Mutating a minibinder against a SprT-like domain-containing protein

The target was a SprT-like domain-containing protein from a Bacillota bacterium.

Target sequence: MPLPQCIASQNSSSAPRAKAMNDSSLTQLTEAVARDTFGRSFGGRAAFNSRFRSRGGDVNVKQSLIRVTRRLYEEHGQEAVIGVLRHELCHLFLFRDGLPYTHRSKEFKKLAAAVDAPRFAPPIERNRQPKRYRRFYYACPVCGSRFKTNAKIHAPCPHCHQATLLYTGTRKTTHPL

Starting binder sequence: MNEEKVEKSLKKVFKKMSKDSKKYLMSLLKNYEKTGNIEYLQELVDILEENYGVDFRGFASLSDAADKVLEVMEKQ

Predicted starting complex, target first:
């Protein structure tokens, strides 16, 4: 039996809908893609994410939660979103079937090819805002020395060596370390 | 999308990255493996993009970007 055919939905409107799509509409679109492309029920939730800078989306397979980058939709429209949804649904359905579901697995490659899921999303243009760096802050509870790093760490205080540094927070800045 | 360019960027970053920072990134991957909580992968990729300048643009999925990171870390 061939995989469920990817028959283009005749009910998909080509009308401009970019400003109207919200998370509820995205979830409905994901249900349609799951049925039309895979012959299966999605049964989860989809939401836009404005935090993502450079990826088309992600999926939490255990929670059946698909997220799509809002800028992907804004810059490339619904068709790009559908491509990412096909891609994320490949991960989800393989997970539900108890199969290897990473993009490197032969199972994913086979399914993605069968349903014409793109390996890559169209690029999202870089934001022209100043580059922002996340900085992680620490304090030694013994000597009070303070430190900042480019990633969270677990280390003894490099000044006094008497205690493990305590994480005190993170913030974004325009200055690299 | 050029995966070879991303791989070269990651190799360069990991050569310069502190031992403690690498350990933290590995712990994020481990916690994702244990829990399935995608937010561990989001933090991993955010650190590499924001603080180390790695360009993951063009990956369709966060987990695909994270798989490339793991692949490169295993080769080191």
């Amino acid at each position: 039996m061939p995989l469920p055919q990817c028959i283009a939905s005749q009910n998909s409107s080509s009308a401009p809908r970019a400003k109207a799509m919200n998370d509820s509409s995205l979830t409905q679109l994901t249900e349609a893609v799951a049925r039309d492309t895979f012959g299966r029920s999605f049964g989860g939730r989809a939401a836009f994410n404005s935090r993502f800078r450079s990826r088309g989306g992600d999926v939490n397979v255990k929670q059946s939660l698909i997220r799509v980058t809002r800028r992907l939709y804004e810059e490339h429209g619904q068709e790009a979103v559908i491509g990412v949804l096909r891609h994320e649904l490949c991960h989800l359905f393989l997970f539900r079937d108890g199969l290897p579901y990473t993009h490197r697995s032969k199972e994913f490659k086979k399914l993605a090819a069968a349903v014409d899921a793109p390996r890559f999303a169209p690029p999202i243009e870089r934001n022209r805002q100043p580059k922002r760096y996340r900085r992680f802050y620490y304090a030694c509870p013994v000597c009070g020395s303070r430190f900042k790093t480019n990633a969270k760490i677990h280390a003894p205080c490099p000044h006094c060596h008497q205690a493990t540094l305590l994480y005190t927070g993170t913030r974004k800045t325009t200055h690299p370390l | 999308m050029n995966e070879e360019k991303v791989e070269k960027s990651l190799k360069k970053v990991f050569k310069k990255m502190s031992k403690d920072s690498k350990k933290y990134l590995m712990s994020l991957l481990k916690n994702y493996e244990k829990t399935g909580n995608i937010e561990y992968l989001q933090e991993l990729v955010d650190i590499l993009e924001e603080n180390y300048g790695v360009d993951f643009r063009g990956f369709a999925s966060l987990s695909d970007a994270a798989d490339k990171v793991l692949e490169v870390m295993e080769k080191q």

All structures and binding effects here were computed, and would need confirming by experiment.

1. The first mutant combined K34Q, G36S, A60K and L62E. Binder A60 and L62 both made backbone hydrogen bonds to target G57, with A60 lying against target H87 and F120, and L62 against R55 and D58. K34 and G36 made little or no contact. The mutant's predicted affinity sank below that of the starting sequence, which remained the parent. No reliable binding mode emerged. Charges at two closely packed positions may have been costly, though neither was tested alone.

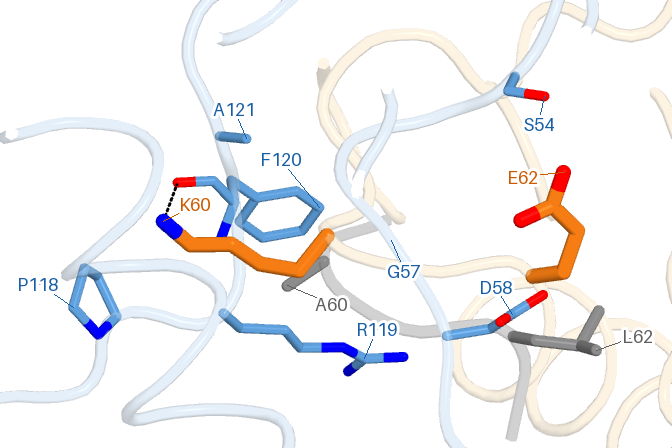
Binder mutations A60K and L62E near target G57, D58 and F120, with old side chains gray, new ones orange and target residues blue. Only one of the repeated predictions is pictured each time, with dashes for its possible hydrogen bonds; the description keeps to bonds found in a majority of the models.

2. Next came G36K and D64L. G36 only grazed target N60 and K62, while D64 hydrogen-bonded to target H87, H91 and H103. Grafting the pair onto the parent sequence improved its modelled grip, and this mutant became the parent. K36 rested on target K62, and L64 on target H87, H103 and R119. Covering histidine rings with a leucine plausibly cost less desolvation than burying an aspartate, but either mutation could have supplied the gain.

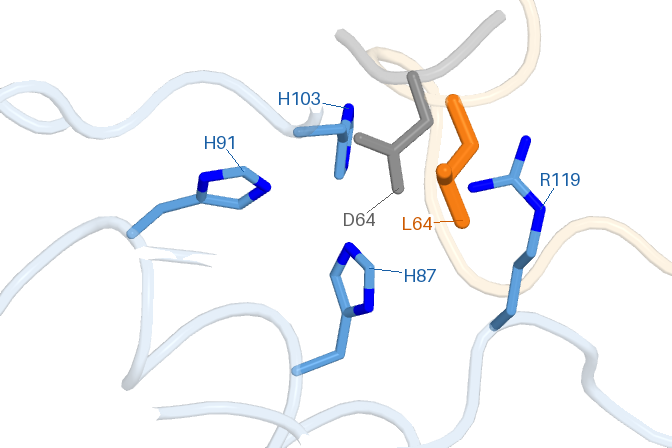
D64L beside target H87, H91, H103 and R119.

3. D20Q, Q42Y, N51Q and D55Q were made together. D20 had touched target I153, Q42 target F52 and R55, and N51 the target backbone at R134 and N150. D55 had paired with target R126. The target was predicted to find this mutant a looser partner. Y42 hydrogen-bonded to target D58, but the glutamines made almost no contact, and the salt bridges from binder E39 and D46 to target R67 and R55 disappeared. Those losses probably outweighed the new bond.

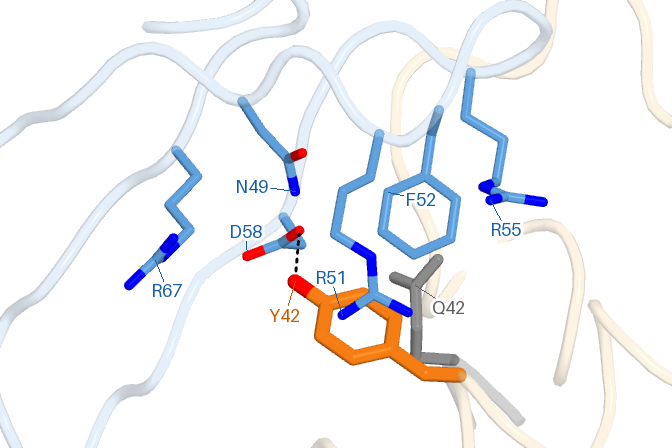
Q42Y among target F52, R55, D58 and R67.

4. E43Y replaced a glutamate that formed a salt bridge with target R134. It likely made the binder looser than the parent sequence. The mutant could not be placed with confidence, so the cause could have been the missing charge, the bulky ring or both.

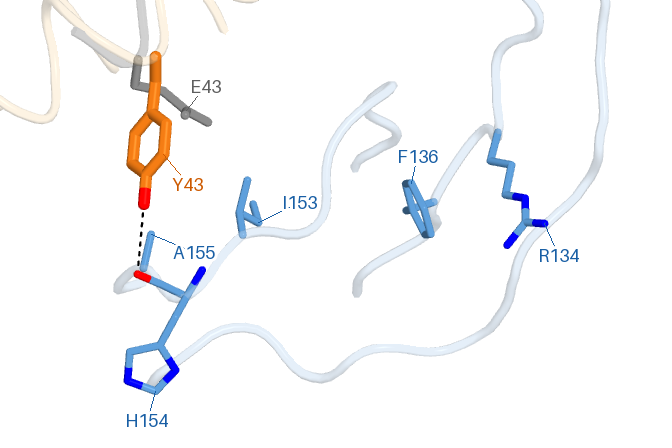
E43Y near target R134, F136 and I153.

5. This mutant carried I38M, D46E, F59V and E74Q. I38 had sat against target D58, and F59 against target F120, with a backbone bond to G56. D46 had paired with target R55 and R134, and E74 with target R104. Predicted affinity fell below the parent's, and the modelled complex was uncertain. Loss of the aromatic contact with target F120 was one plausible cause among several.

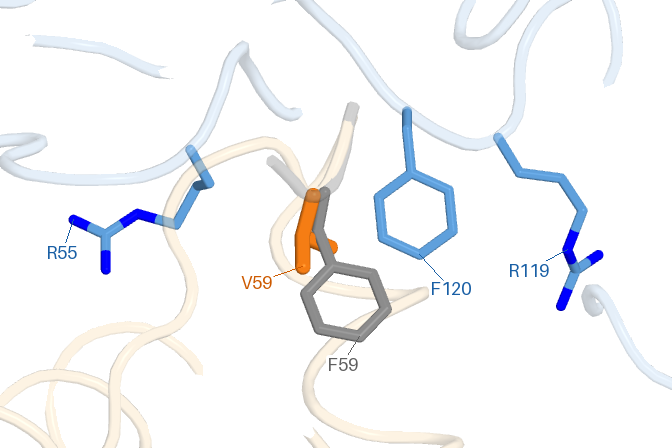
F59V beside target R55, R119 and F120.

6. M1T, E43W, F56Y and R57K came next. M1 and F56 had merely brushed target F120 and S54, respectively, E43 had paired with target R134, and R57 had lain along target S54 and R126. Together the mutations greatly loosened the predicted grip, leaving no dependable pose. As with tyrosine, a large ring may have fitted poorly at binder position 43, although the other mutations clouded that reading.

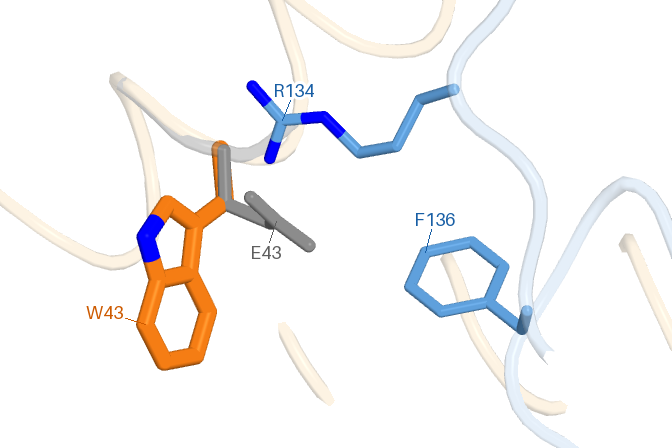
E43W near target R134 and F136, with the mutant laid onto the parent's pose.

7. Y24F was paired with R57G. Y24 had rested on target A151 and K152, and R57 on target S54 and R126, despite the like charge of the latter. In the prediction, the target found this a far looser partner, with no settled binding mode. Any relief of charge repulsion was apparently insufficient. Glycine removed packing and may have made the binder's loop too flexible, but Y24F could also have contributed.

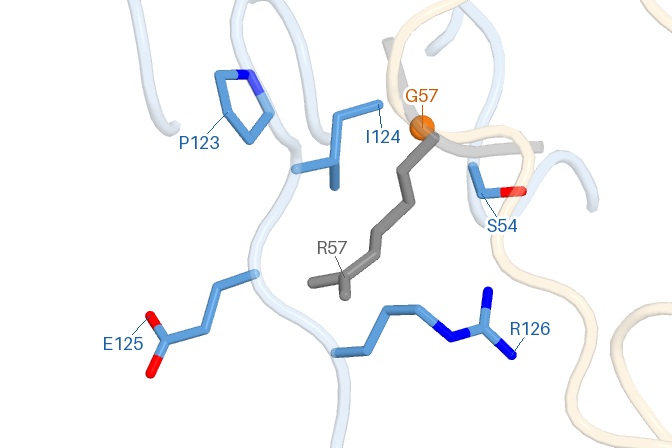
R57G beside target S54 and the segment from P123 to R126.

8. E43A, D46F, E50Q and E71R all replaced acidic residues. E43, D46 and E50 had converged on target R134, with D46 also reaching target R55, and E50 target K172. E71 had grazed target R104. The set likely made the binder much looser than the parent, and no convincing complex formed. Removing so much negative charge, and adding a positive one, probably suited this basic surface badly.

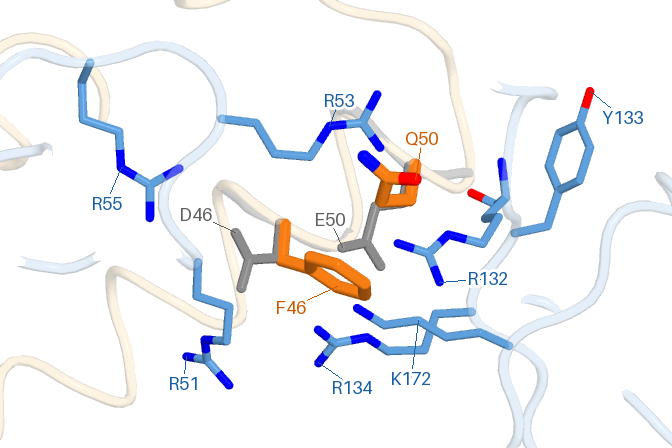
E50Q and D46F near target R55, R134 and K172, with the mutant laid onto the parent's pose.

9. A60F enlarged a loop residue that touched target R119 and F120 and made backbone hydrogen bonds to target G56, G57 and R119. The mutant's computed affinity dropped far below the parent's, and its position on the target was uncertain. With the binder's backbone held so close, there was probably no room for a phenyl ring.

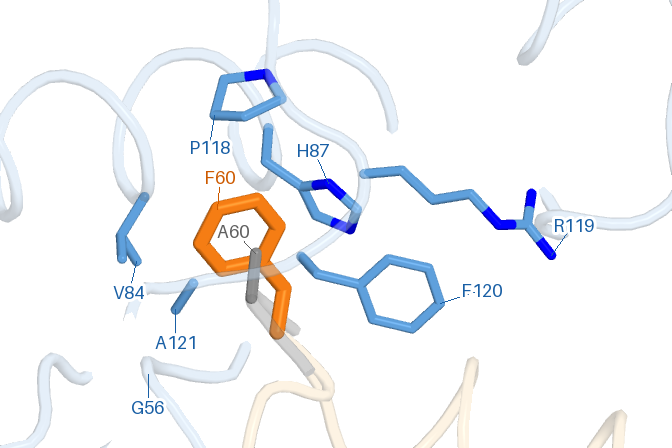
A60F among target G56, V84, H87, R119 and F120.

10. Y24F was then tested alone, removing just the hydroxyl from the ring that lay on target A151 and K152. This loosened the modelled grip and left no trustworthy pose. The hydroxyl seemed to matter, though the parent's contacts did not explain why. The drop was smaller than in mutant 7, suggesting that R57G had added a cost of its own.

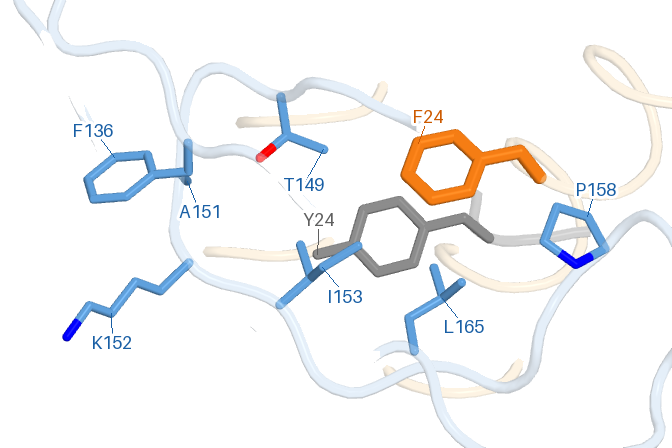
Y24F near target A151, K152, I153 and P158.

11. This mutant combined N31E, E43T, D46Q and A60V. N31 had no stable contact, E43 and D46 held their salt bridges to target R134 (D46 also to R55), and A60 sat against target R119 and F120. The target was predicted to find it a far tighter partner, and it became the parent. V60 kept the backbone bonds and extended its packing to target V84, H87, P118 and A121, apparently filling a pocket too small for phenylalanine. The binder also shifted. T43 met target I153 and hydrogen-bonded to the H154 backbone, Q46 lay on target A151, and binder Y24 and L28 engaged the target's A155 to P158 stretch. E31 made no lasting contact. The old salt bridges were thus dispensable in this pose, though no single mutation could be credited.

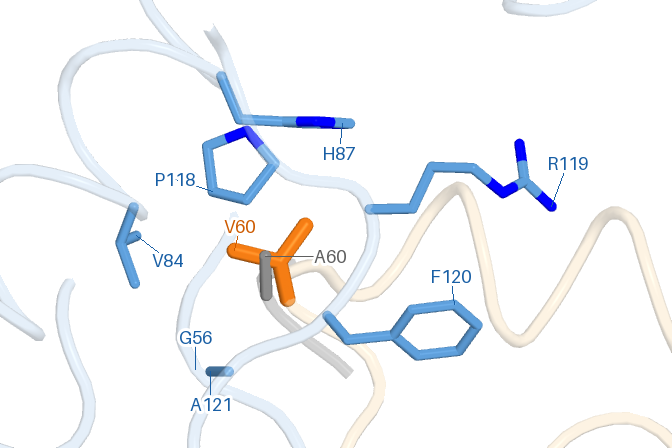
A60V among target V84, H87, P118, R119, F120 and A121.

12. I38A, Q42Y, E50Q and F56W were introduced together. I38 had covered target D58, V59 and N60, and Q42 had touched target F52 and hydrogen-bonded to R55. E50 had paired with target R53, while F56 had only skimmed target S54. The result was likely a much looser binder, without a well-defined complex. Reduced packing and a lost salt bridge were plausible causes. Q42Y and E50Q had each appeared in an earlier unfavorable mutant, but never alone.

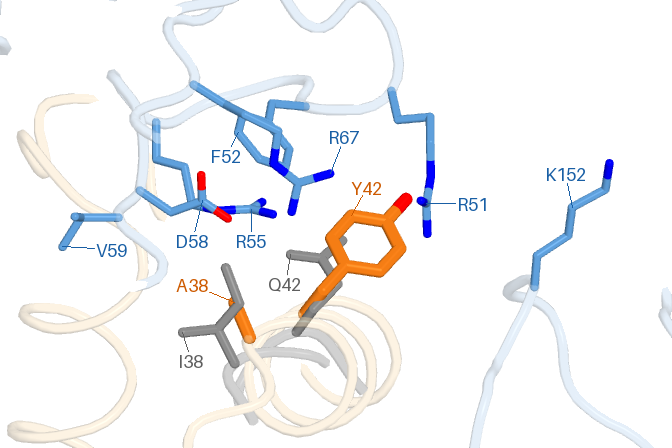
Q42Y and I38A near target F52, R55, D58 and V59.

13. E3M changed a residue that formed a salt bridge with target R119 and leaned on F120. Predicted affinity sank far below the parent's. M3 still touched target F120, and binder S63 gained a hydrogen bond to target H91, but the salt bridge was gone. That pointed to the charge as the important feature, perhaps because it steadied an arginine that also lined the pocket for binder V60.

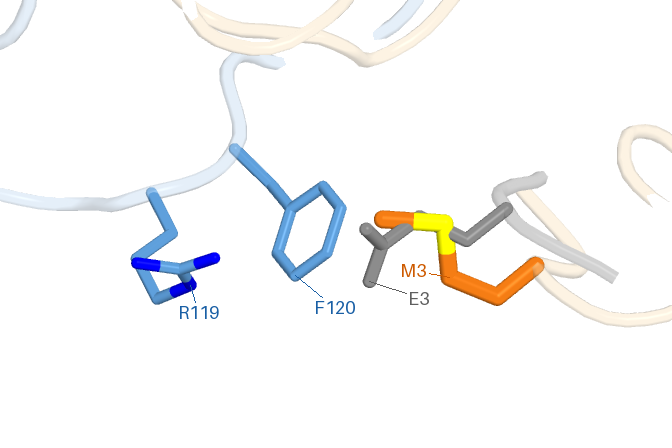
E3M beside target R119 and F120.

14. E49D shortened a side chain that hydrogen-bonded to target S54. The modelled grip was essentially unchanged, and the parent was kept. D49 formed a salt bridge with target R126 instead, and binder R57 gained a backbone bond to target S54. One polar arrangement seemed to have been traded for another of similar worth.

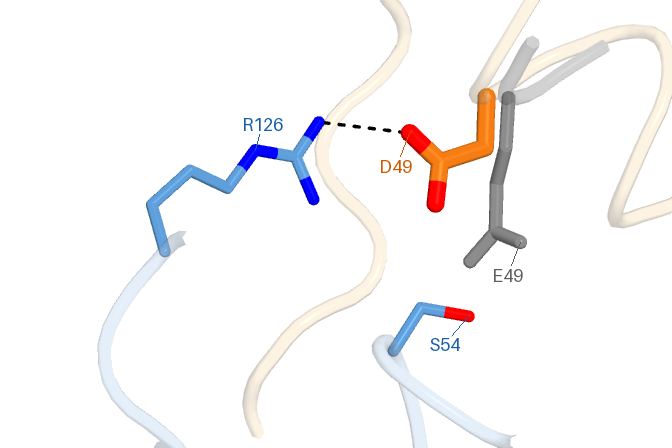
E49D near target S54 and R126.

15. I38P replaced the isoleucine lying across target D58, V59 and N60. The target was predicted to find this mutant a tighter partner, and it became the parent. P38 kept contact with target D58 and N60. Binder K36 reached target V61, binder M1 settled on target F120, and binder E39 gained a salt bridge to target R51, while binder T35 lost its bond to target K62. Proline often suits the start of a helix, and here it may have stiffened the beginning of the binder's third helix and positioned its neighbors.

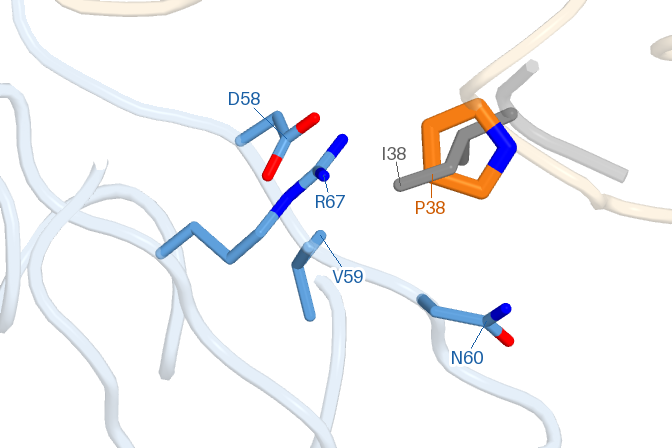
I38P against target D58, V59, N60 and R67.

16. T35W, N37Y, F56Q and V60W followed. T35, N37 and F56 were only marginally in contact with the target, whereas V60 occupied the pocket lined by target V84, H87 and P118 to A121. The mutations likely made the binder far looser than the parent, and no credible pose was found. Tryptophan probably overfilled the pocket, consistent with A60F, though it was not tested separately.

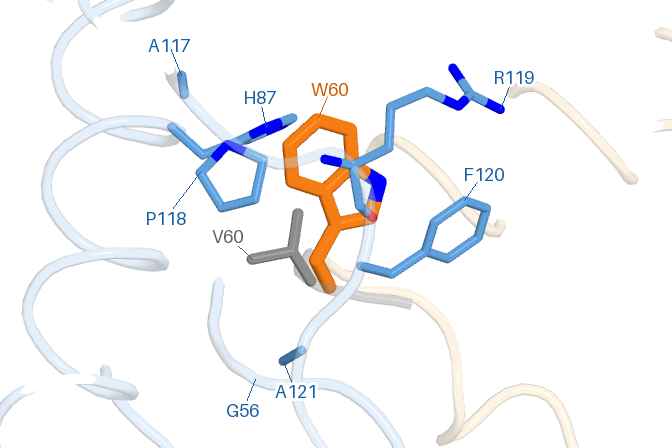
V60W among target H87, P118, R119 and F120, with the mutant laid onto the parent's pose.

17. E49Q was combined with L62Y. E49 had bonded to target S54 and formed a salt bridge with R55, and L62 had rested on target R55 and D58. Computed affinity fell far below the parent's. Q49 hydrogen-bonded to both S54 and R55 but lacked the charge, and Y62 moved from target D58 toward F52. Binder Q42, V60 and L64 lost contacts with target R55, A121 and H87, respectively. The larger ring may have unseated the central loop, but the lost charge could also have been responsible.

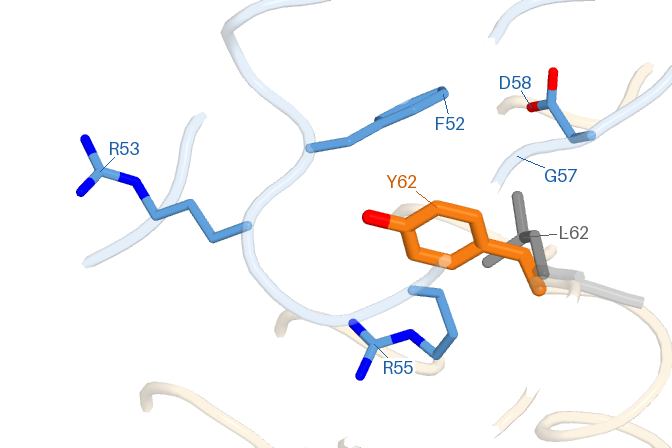
L62Y among target F52, R55, G57 and D58.

The best design overall was mutant 15, carrying N31E, G36K, I38P, E43T, D46Q, A60V and D64L. It was predicted to bind far better than the starting sequence, with a confidently modelled interface.

Final binder sequence: MNEEKVEKSLKKVFKKMSKDSKKYLMSLLKEYEKTKNPEYLQTLVQILEENYGVDFRGFVSLSLAADKVLEVMEKQ

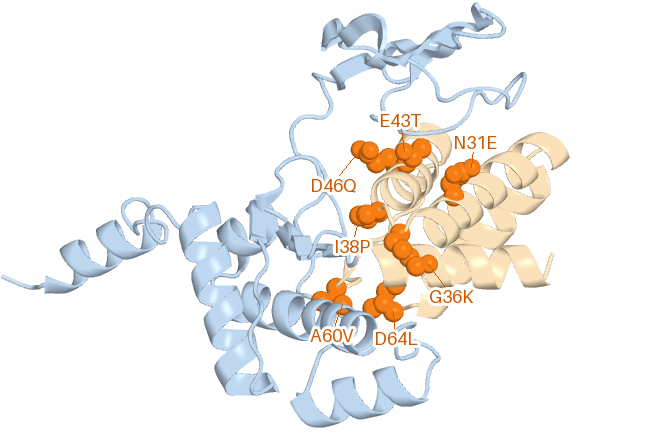
The whole final complex, with the target pale blue, the binder pale orange and side chains that differ from the start as orange spheres.

The predictions favored a binder whose loop, from G58 to L62, made backbone hydrogen bonds to target G56, G57, R119 and A121. At its center, binder position 60 suited a small branched hydrophobe such as valine, flanked by F59 on target F120, L62 on target R55 and D58, and L64 on target H87 and H103. Proline was preferred at binder position 38, and tyrosine over phenylalanine at 24. Neutral T43 and Q46 suited the target's A151 to H154 loop, although their support, like that for V60 and L64, came from combined mutations.

Around this core, the models favored acidic binder residues facing target arginines: most clearly E3 for R119, along with E39 for R51 and R67, E50 for R53, and either glutamate or aspartate at 49. They argued against large aromatics at binder positions 43 and 60 and against neutralizing E3. Less certainly, they disfavored charges at 60 and 62, tyrosine at 42 or 62, and glycine at 57.